User: An arginine on a strand of the HTH bat-type domain-containing protein meets two aspartates of a helical minibinder. How do swaps in the binder affect this interface?

Target: MPYVELTVTIPADVWIGRLSRDYPDTRFRVLAATATDEMSAARIEVIGTAAARICEELRTYDAVTELEILETACHRRRVQLETTTTLVLTAIQSAGVPLRMPFEISDGTMALNTTIPQHQLSKLGESFREFGIEFTIQRIQPEADSESLLTDRQQWLLYEAIDRGYYDTPRRITLVELADELDLAKSTCSETLHRVEERVLKQFVTGDCEHQPDISIRAD

Starting binder: SKLRADRRAVRYALRFAKYGGKQMVANAMRFLLNFARSDPGALKIIIKGIEKHPDFKKKFLEFVKSQ

Backbone model:
Amino acid sequence: MPYVELTVTIPADVWIGRLSRDYPDTRFRVLAATATDEMSAARIEVIGTAAARICEELRTYDAVTELEILETACHRRRVQLETTTTLVLTAIQSAGVPLRMPFEISDGTMALNTTIPQHQLSKLGESFREFGIEFTIQRIQPEADSESLLTDRQQWLLYEAIDRGYYDTPRRITLVELADELDLAKSTCSETLHRVEERVLKQFVTGDCEHQPDISIRAD
Amino acid sequence: SKLRADRRAVRYALRFAKYGGKQMVANAMRFLLNFARSDPGALKIIIKGIEKHPDFKKKFLEFVKSQ
């Protein structure tokens, strides 16, 4: 099944579209979300210098019907909310596409990735068009049955490690902190990452410097 | 009140699964799994909240094993 990266343009007339454009340096990381036709429920992180102000502004939108602040950090708020704004999430769910989380919204753009059959990708495109939602396919990575470099678990952990800065110089997160954030034993996290490193590094060396496996990074 | 929010998240999933077909049940289970993955200790709250819904609980545990 192909791995697909796409971006979705969120209408500016809904709270998340307006708010993310008003604060273009802020990332809205959706940790968990689901919707019906009438409402969405989500747990999100608001990441940026305006996070506190954004949470105050969220309370002023009629479409945000419930808001609970769960965690407070200097440039981060974790919140749980209910909203009557369901359009994009409903379109995705109507197509039967399993949405990989977390994903991010910034500056009116939702960045998504998923692994689905071509016919489901076509249904997603039809659903977006039916709902009047603009989107762009950024990348399609074909996957042969036994030719995937990394297992789904390995790929997931690699993406989390990259996103949280484990592979930054200097690191933004330690192995212990990464394991704790992901609710994994330290040994499991360490062993899994070592296997990932082995597979990627061996592929890089044998695949020539210009020819690397296309390792998709989860939404920034 | 984080505990209240956690319980409410479980109620969202149960409500969505009750009124939907197979796809809505799958979406509710994915919501709960992502909720558990994003929040330490959330699994205990999830299991307690679905305990009175044995069909949903069975399906959720099978869903988690398949991931």

Advisor: That is the target's Arg43, on a sheet that also offers small side chains and glutamates. Every structure here, and every gain, loss or tie, is computed rather than measured. Each variant is built on and compared with the incumbent, the best design so far.

User: Is Ser1 to Arg better, worse or the same for binding?

Advisor: Far worse, by prediction. The backbone of binder Ser1 hydrogen-bonds to target Glu68. Arginine might seem a natural partner for that acid, but the variant has no reliable placement, leaving the cause unclear.

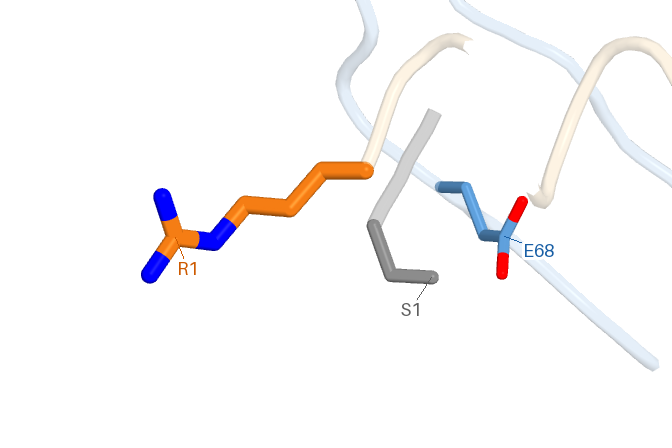
Ser1 to Arg near target Glu68, with the old side chain gray, the new one orange and the target's residues blue. In every panel, a dashed line is a polar contact in that particular model; only those that persist from model to model count as bonds in the text.

User: Evaluate Asp6 to Lys with Asn34 to Val.

Advisor: It probably underperforms the incumbent by far. Binder Asp6 forms a salt bridge with target Arg43, while Asn34 rests against target Ala32 and Met101. Lysine reverses a charge and valine suits helices poorly, but the new arrangement is uncertain and neither swap can be singled out.

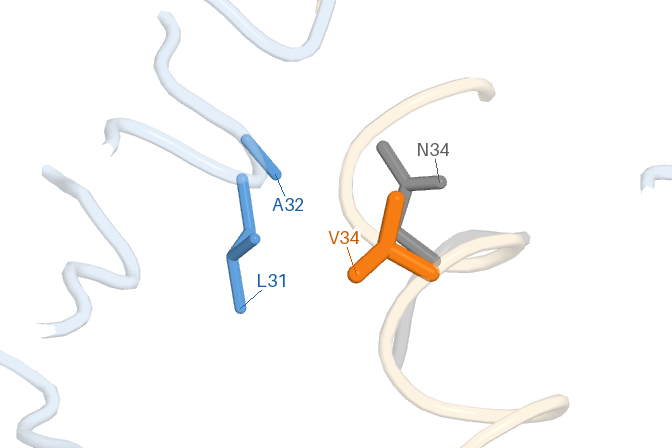
Asn34 to Val, with target Leu31 and Ala32.

User: Would Asp39 to Gln be preferred over the incumbent?

Advisor: No, the incumbent is predicted to bind far better. Asp39, in a binder loop, also pairs with target Arg43. The variant docks unconvincingly, perhaps because neutral glutamine cannot replace that charge.

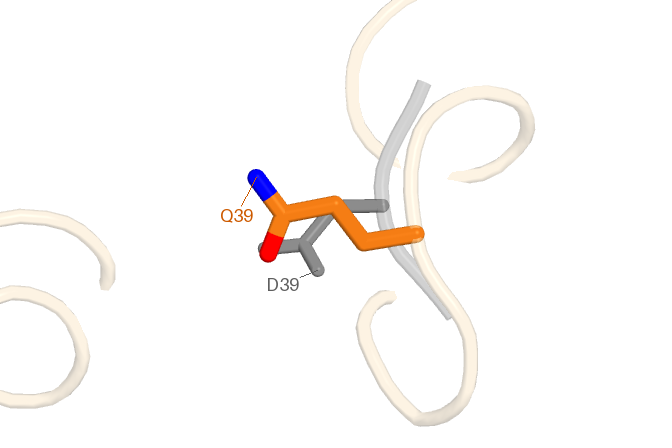
Asp39 to Gln in the binder.

User: State whether Gln23 to Thr with Ser38 to Trp is favourable.

Advisor: Unfavourable in the predictions, with no settled binding geometry. Binder Gln23 lies against target Gly96, and Ser38 touches target Leu31 and makes a backbone hydrogen bond with Arg78. Tryptophan may be too bulky there, though threonine could also contribute.

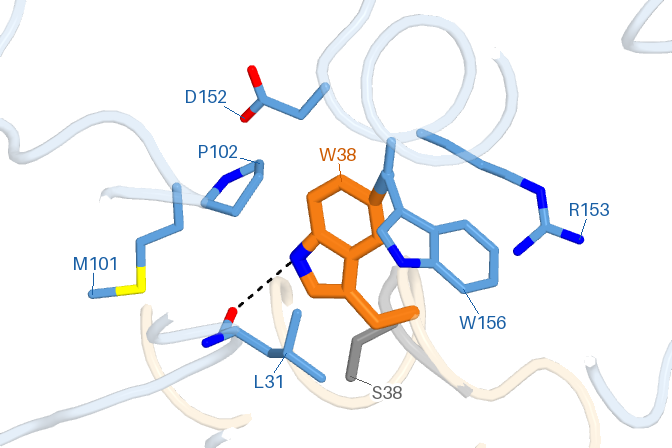
Ser38 to Trp, with target Leu31, Met101 and Trp156 among the residues drawn.

User: Does Arg4 to His with Ala5 to Asn retain, exceed or fall short of the incumbent's binding?

Advisor: It is expected to fall far short. Binder Arg4 only grazes target Glu68, whereas Ala5 nestles against target Glu68 and Gln80. Asparagine may crowd that spot, but without a trustworthy structure this is conjecture.

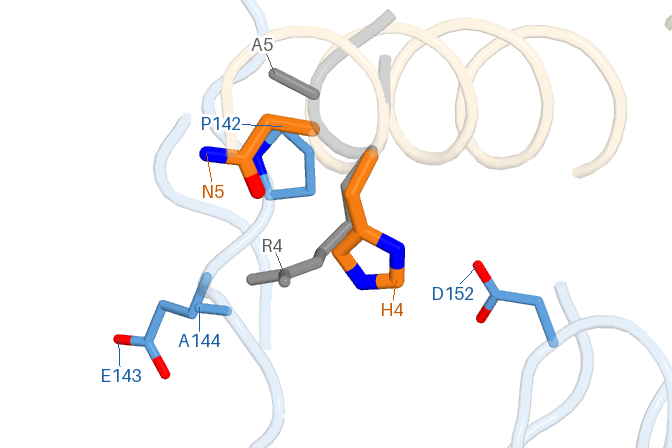
Arg4 to His and Ala5 to Asn, with target Pro142, Glu143, Ala144 and Asp152.

User: Is it true that Ala5 to Lys leaves binding unaffected?

Advisor: No, predicted binding drops sharply, and no clear docking emerges. Besides its packing, binder Ala5 has a backbone hydrogen bond with target Gln80. Both larger replacements appear in losing variants, suggesting room for only a small side chain.

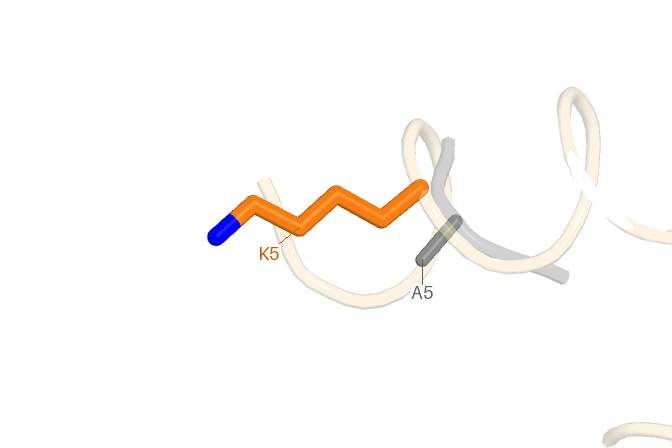
Ala5 to Lys in the binder.

User: Is Tyr12 to Phe better, worse or the same?

Advisor: Far better by prediction, and it becomes the incumbent. Binder Tyr12 contacts target Ala41 and hydrogen-bonds to Glu82. Phenylalanine gives up that bond but still touches both, adding target Thr34, Met39 and Ser40. Losing the hydroxyl plausibly lets the ring seat more fully. Elsewhere, binder Arg8 reaches target Glu66, Phe16 leaves target Thr34 and Met39, and Ala5 loses its hydrogen bond.

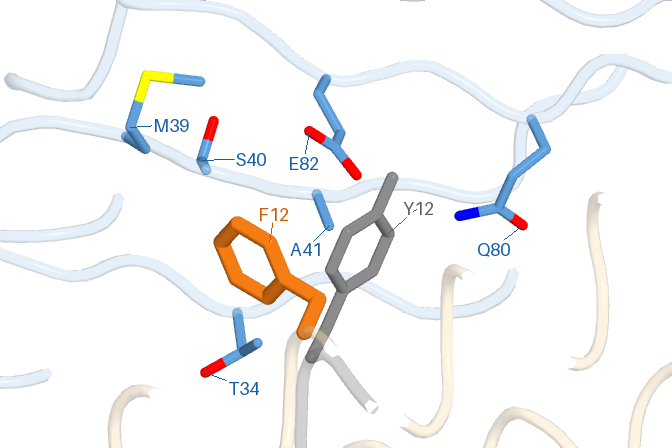
Tyr12 to Phe, with target Thr34, Met39, Ser40, Ala41, Gln80 and Glu82.

User: Evaluate Phe31 to Met with Asn34 to Ile.

Advisor: It is predicted to underperform badly, with no dependable fit. Binder Phe31 covers target Ala32, Ala33 and Thr34, small residues that suit a flat ring. Losing that ring, putting another branched side chain at binder position 34, or both could be responsible.

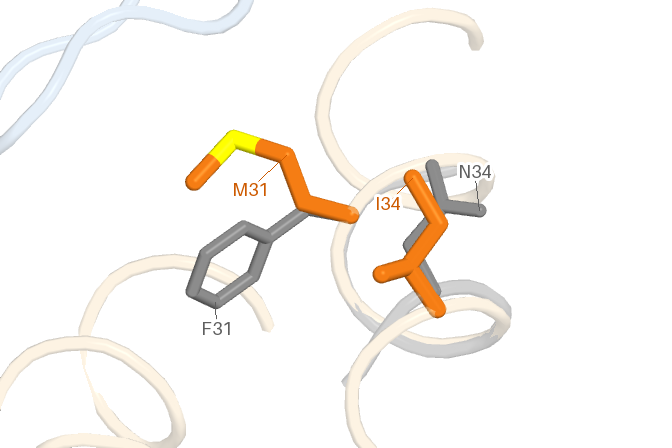
Phe31 to Met and Asn34 to Ile in the binder.

User: Would Leu33 to Tyr with Phe35 to Ile be preferred?

Advisor: Yes, modelled binding is far better, and both swaps carry forward. Binder position 33 has no lasting target contact before or after, and Ile35 leans on target Arg43 as phenylalanine does. Binder Ala5 regains its hydrogen bond, and Lys2 no longer sits near that arginine. Reduced repulsion may help, but neither swap alone earns the credit.

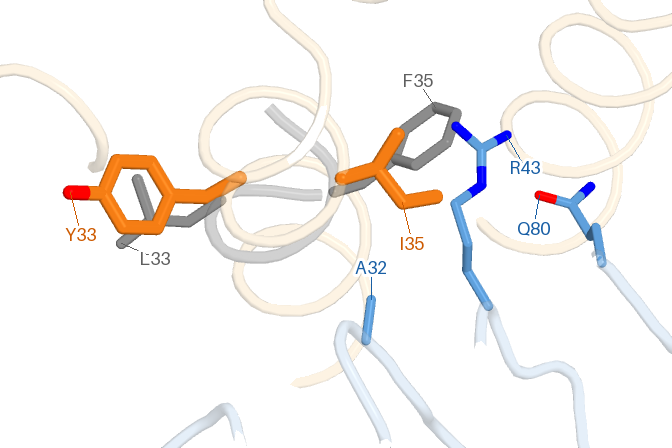
Leu33 to Tyr and Phe35 to Ile, with target Ala32, Arg43 and Gln80.

User: Is Asp6 to Arg favourable or unfavourable?

Advisor: Neither; it is predicted to be neutral, so Asp6 stays. The salt bridge to target Arg43 becomes a glancing contact, while binder Lys2 pairs with target Glu71 and binder Arg30 meets target Pro98, possibly compensating. That bridge seems dispensable in this incumbent.

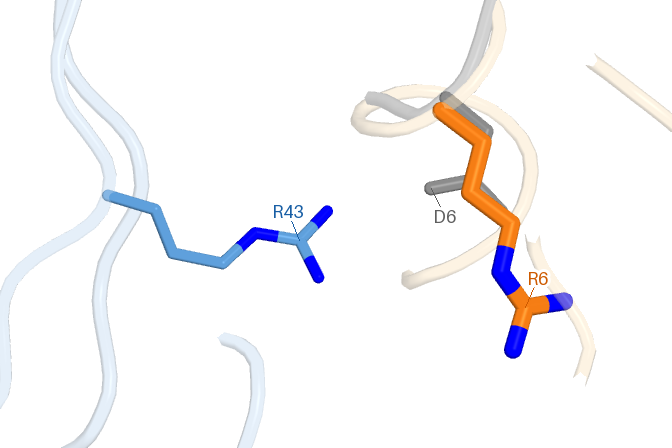
Asp6 to Arg beside target Arg43.

User: Determine whether Phe12 to Gln retains, exceeds or falls short of the incumbent's binding.

Advisor: It retains the computed binding without displacing Phe12. Glutamine keeps only target Ala41 from the ring's packing, but hydrogen-bonds to target Glu66, Gln80 and the Leu81 backbone. Polar bonds apparently can substitute for broad packing here.

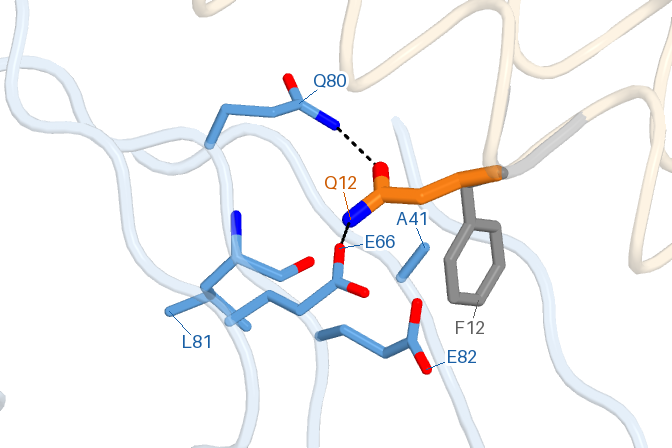
Phe12 to Gln, with target Ala41, Glu66, Gln80, Leu81 and Glu82.

User: Would Ala9 to Lys leave binding unaffected?

Advisor: No, expected binding falls steeply. Binder Ala9 just brushes target Gln80, and the lysine variant cannot be placed with confidence. A light contact may still leave no space for a long, charged side chain.

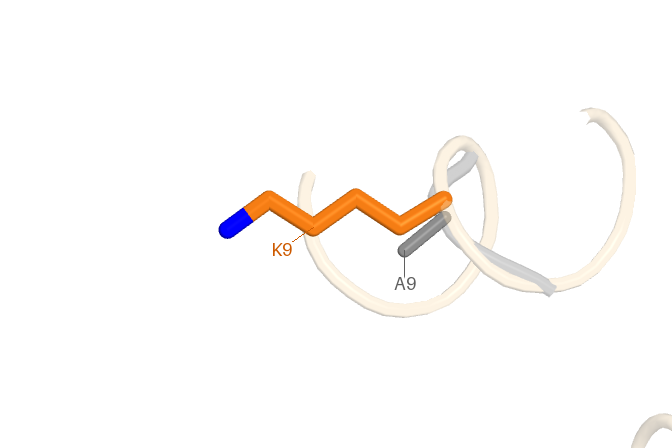
Ala9 to Lys in the binder.

User: Is Phe31 to Tyr better, worse or the same?

Advisor: About the same in the predictions, so Phe31 remains. Both rings cover target Ala32, Ala33, Thr34 and Ala41. The hydroxyl bonds to target Gln80 while binder Ala5 loses its bond to that residue, perhaps an even trade.

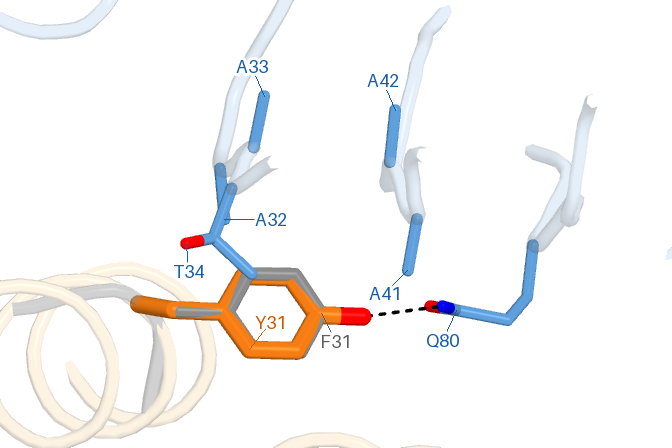
Phe31 to Tyr, with target Ala32, Ala33, Thr34, Ala41 and Gln80.

User: Evaluate how Phe16 to Val affects the binder.

Advisor: It probably outperforms the incumbent, and takes its place. Binder Phe16 presses on target Ala35 and Thr36, which valine only skims, and binder Tyr19 now settles against that threonine. The smaller side chain may let its helical neighbour approach.

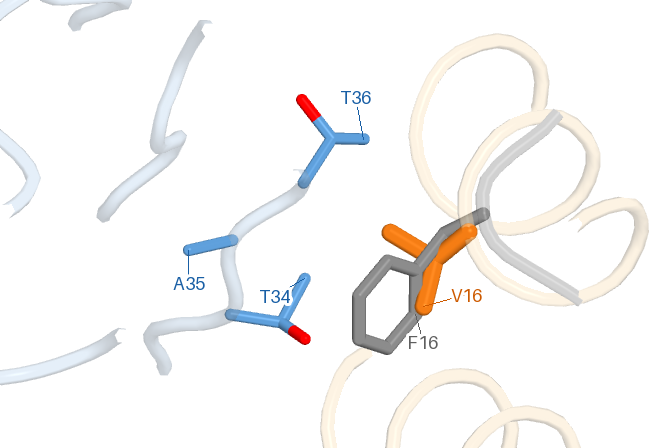
Phe16 to Val, with target Thr34, Ala35 and Thr36.

User: Would Arg4 to Asn be preferred?

Advisor: No; neither is predicted to bind better, and Arg4 is kept. In this incumbent it forms salt bridges with target Glu66 and Glu68, whereas asparagine makes no persistent contact. Such bridges may add little when water competes for the charges.

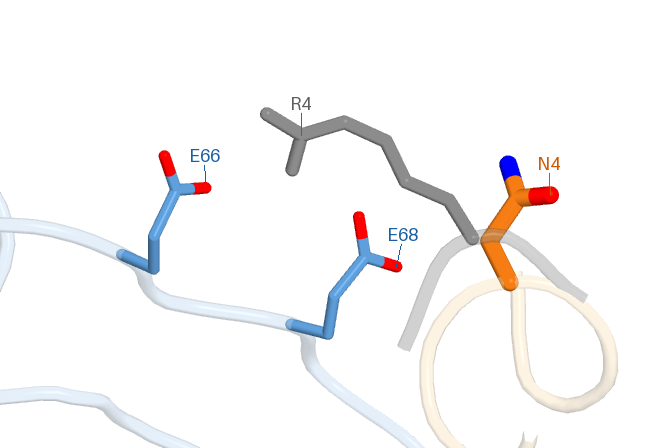
Arg4 to Asn, with target Glu66 and Glu68.

User: State whether Ser1 to Asp with Phe31 to Gln is favourable.

Advisor: Strongly unfavourable, as modelled. Binder Asp1 keeps the backbone bond to target Glu68 but brings a like charge toward it. Binder Gln31 still covers target Ala32 through Thr34, yet loses Ala41 and puts a polar group on a largely nonpolar patch. Either swap could hurt.

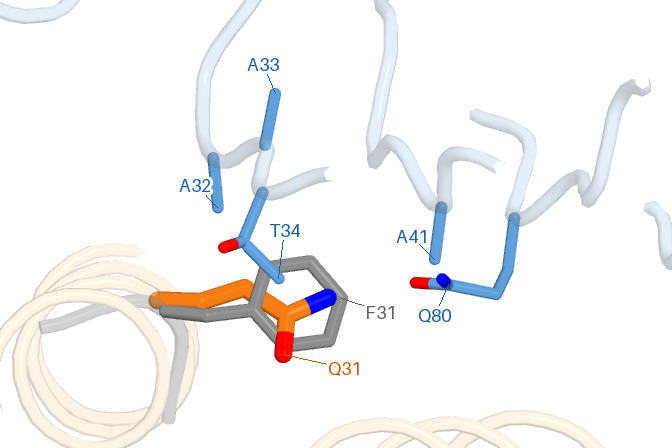
Phe31 to Gln, with target Ala32, Ala33, Thr34, Ala41 and Gln80.

User: Does Gln23 to Val with Ser38 to Gly retain, exceed or fall short of the incumbent's binding?

Advisor: It retains predicted binding, and the incumbent stands. Binder position 23 is marginal either way, near target Gln93. Glycine sheds serine's contacts with target Leu31, Arg78 and Trp156, suggesting that they are not essential.

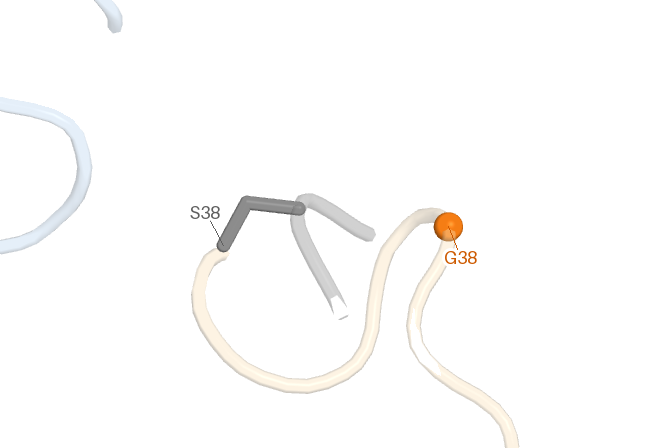
Ser38 to Gly in the binder.

User: Which design is best overall?

Advisor: The one carrying Tyr12 to Phe, Phe16 to Val, Leu33 to Tyr and Phe35 to Ile. It is predicted to bind far better than the start, with a confidently modelled interface.

Its sequence: SKLRADRRAVRFALRVAKYGGKQMVANAMRFLYNIARSDPGALKIIIKGIEKHPDFKKKFLEFVKSQ

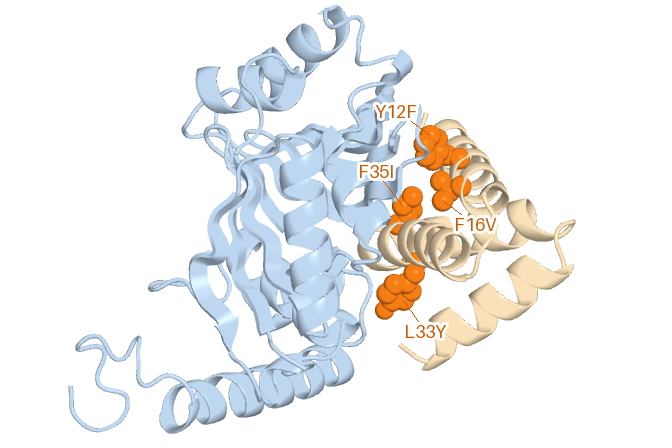
The final complex, with the target pale blue, the binder pale orange and side chains that differ from the start as orange spheres.

User: What does this target want from a binder?

Advisor: The predictions favour an aromatic ring at binder position 31, over the target's alanine-rich strands, and either phenylalanine for packing or glutamine for hydrogen bonding at 12. They favour alanine at binder positions 5 and 9, and valine over phenylalanine at 16. Around target Arg43, they favour binder Asp39 and Ile35, the latter tested only alongside Tyr33. The salt bridges from binder positions 4 and 6 appear replaceable.

On the binder, they argue against lysine at 5 or 9, arginine at 1, tyrosine at 12 and glutamine at 39. Paired swaps add more tentative warnings against losing the ring at 31, placing valine or isoleucine at 34, and putting tryptophan at 38.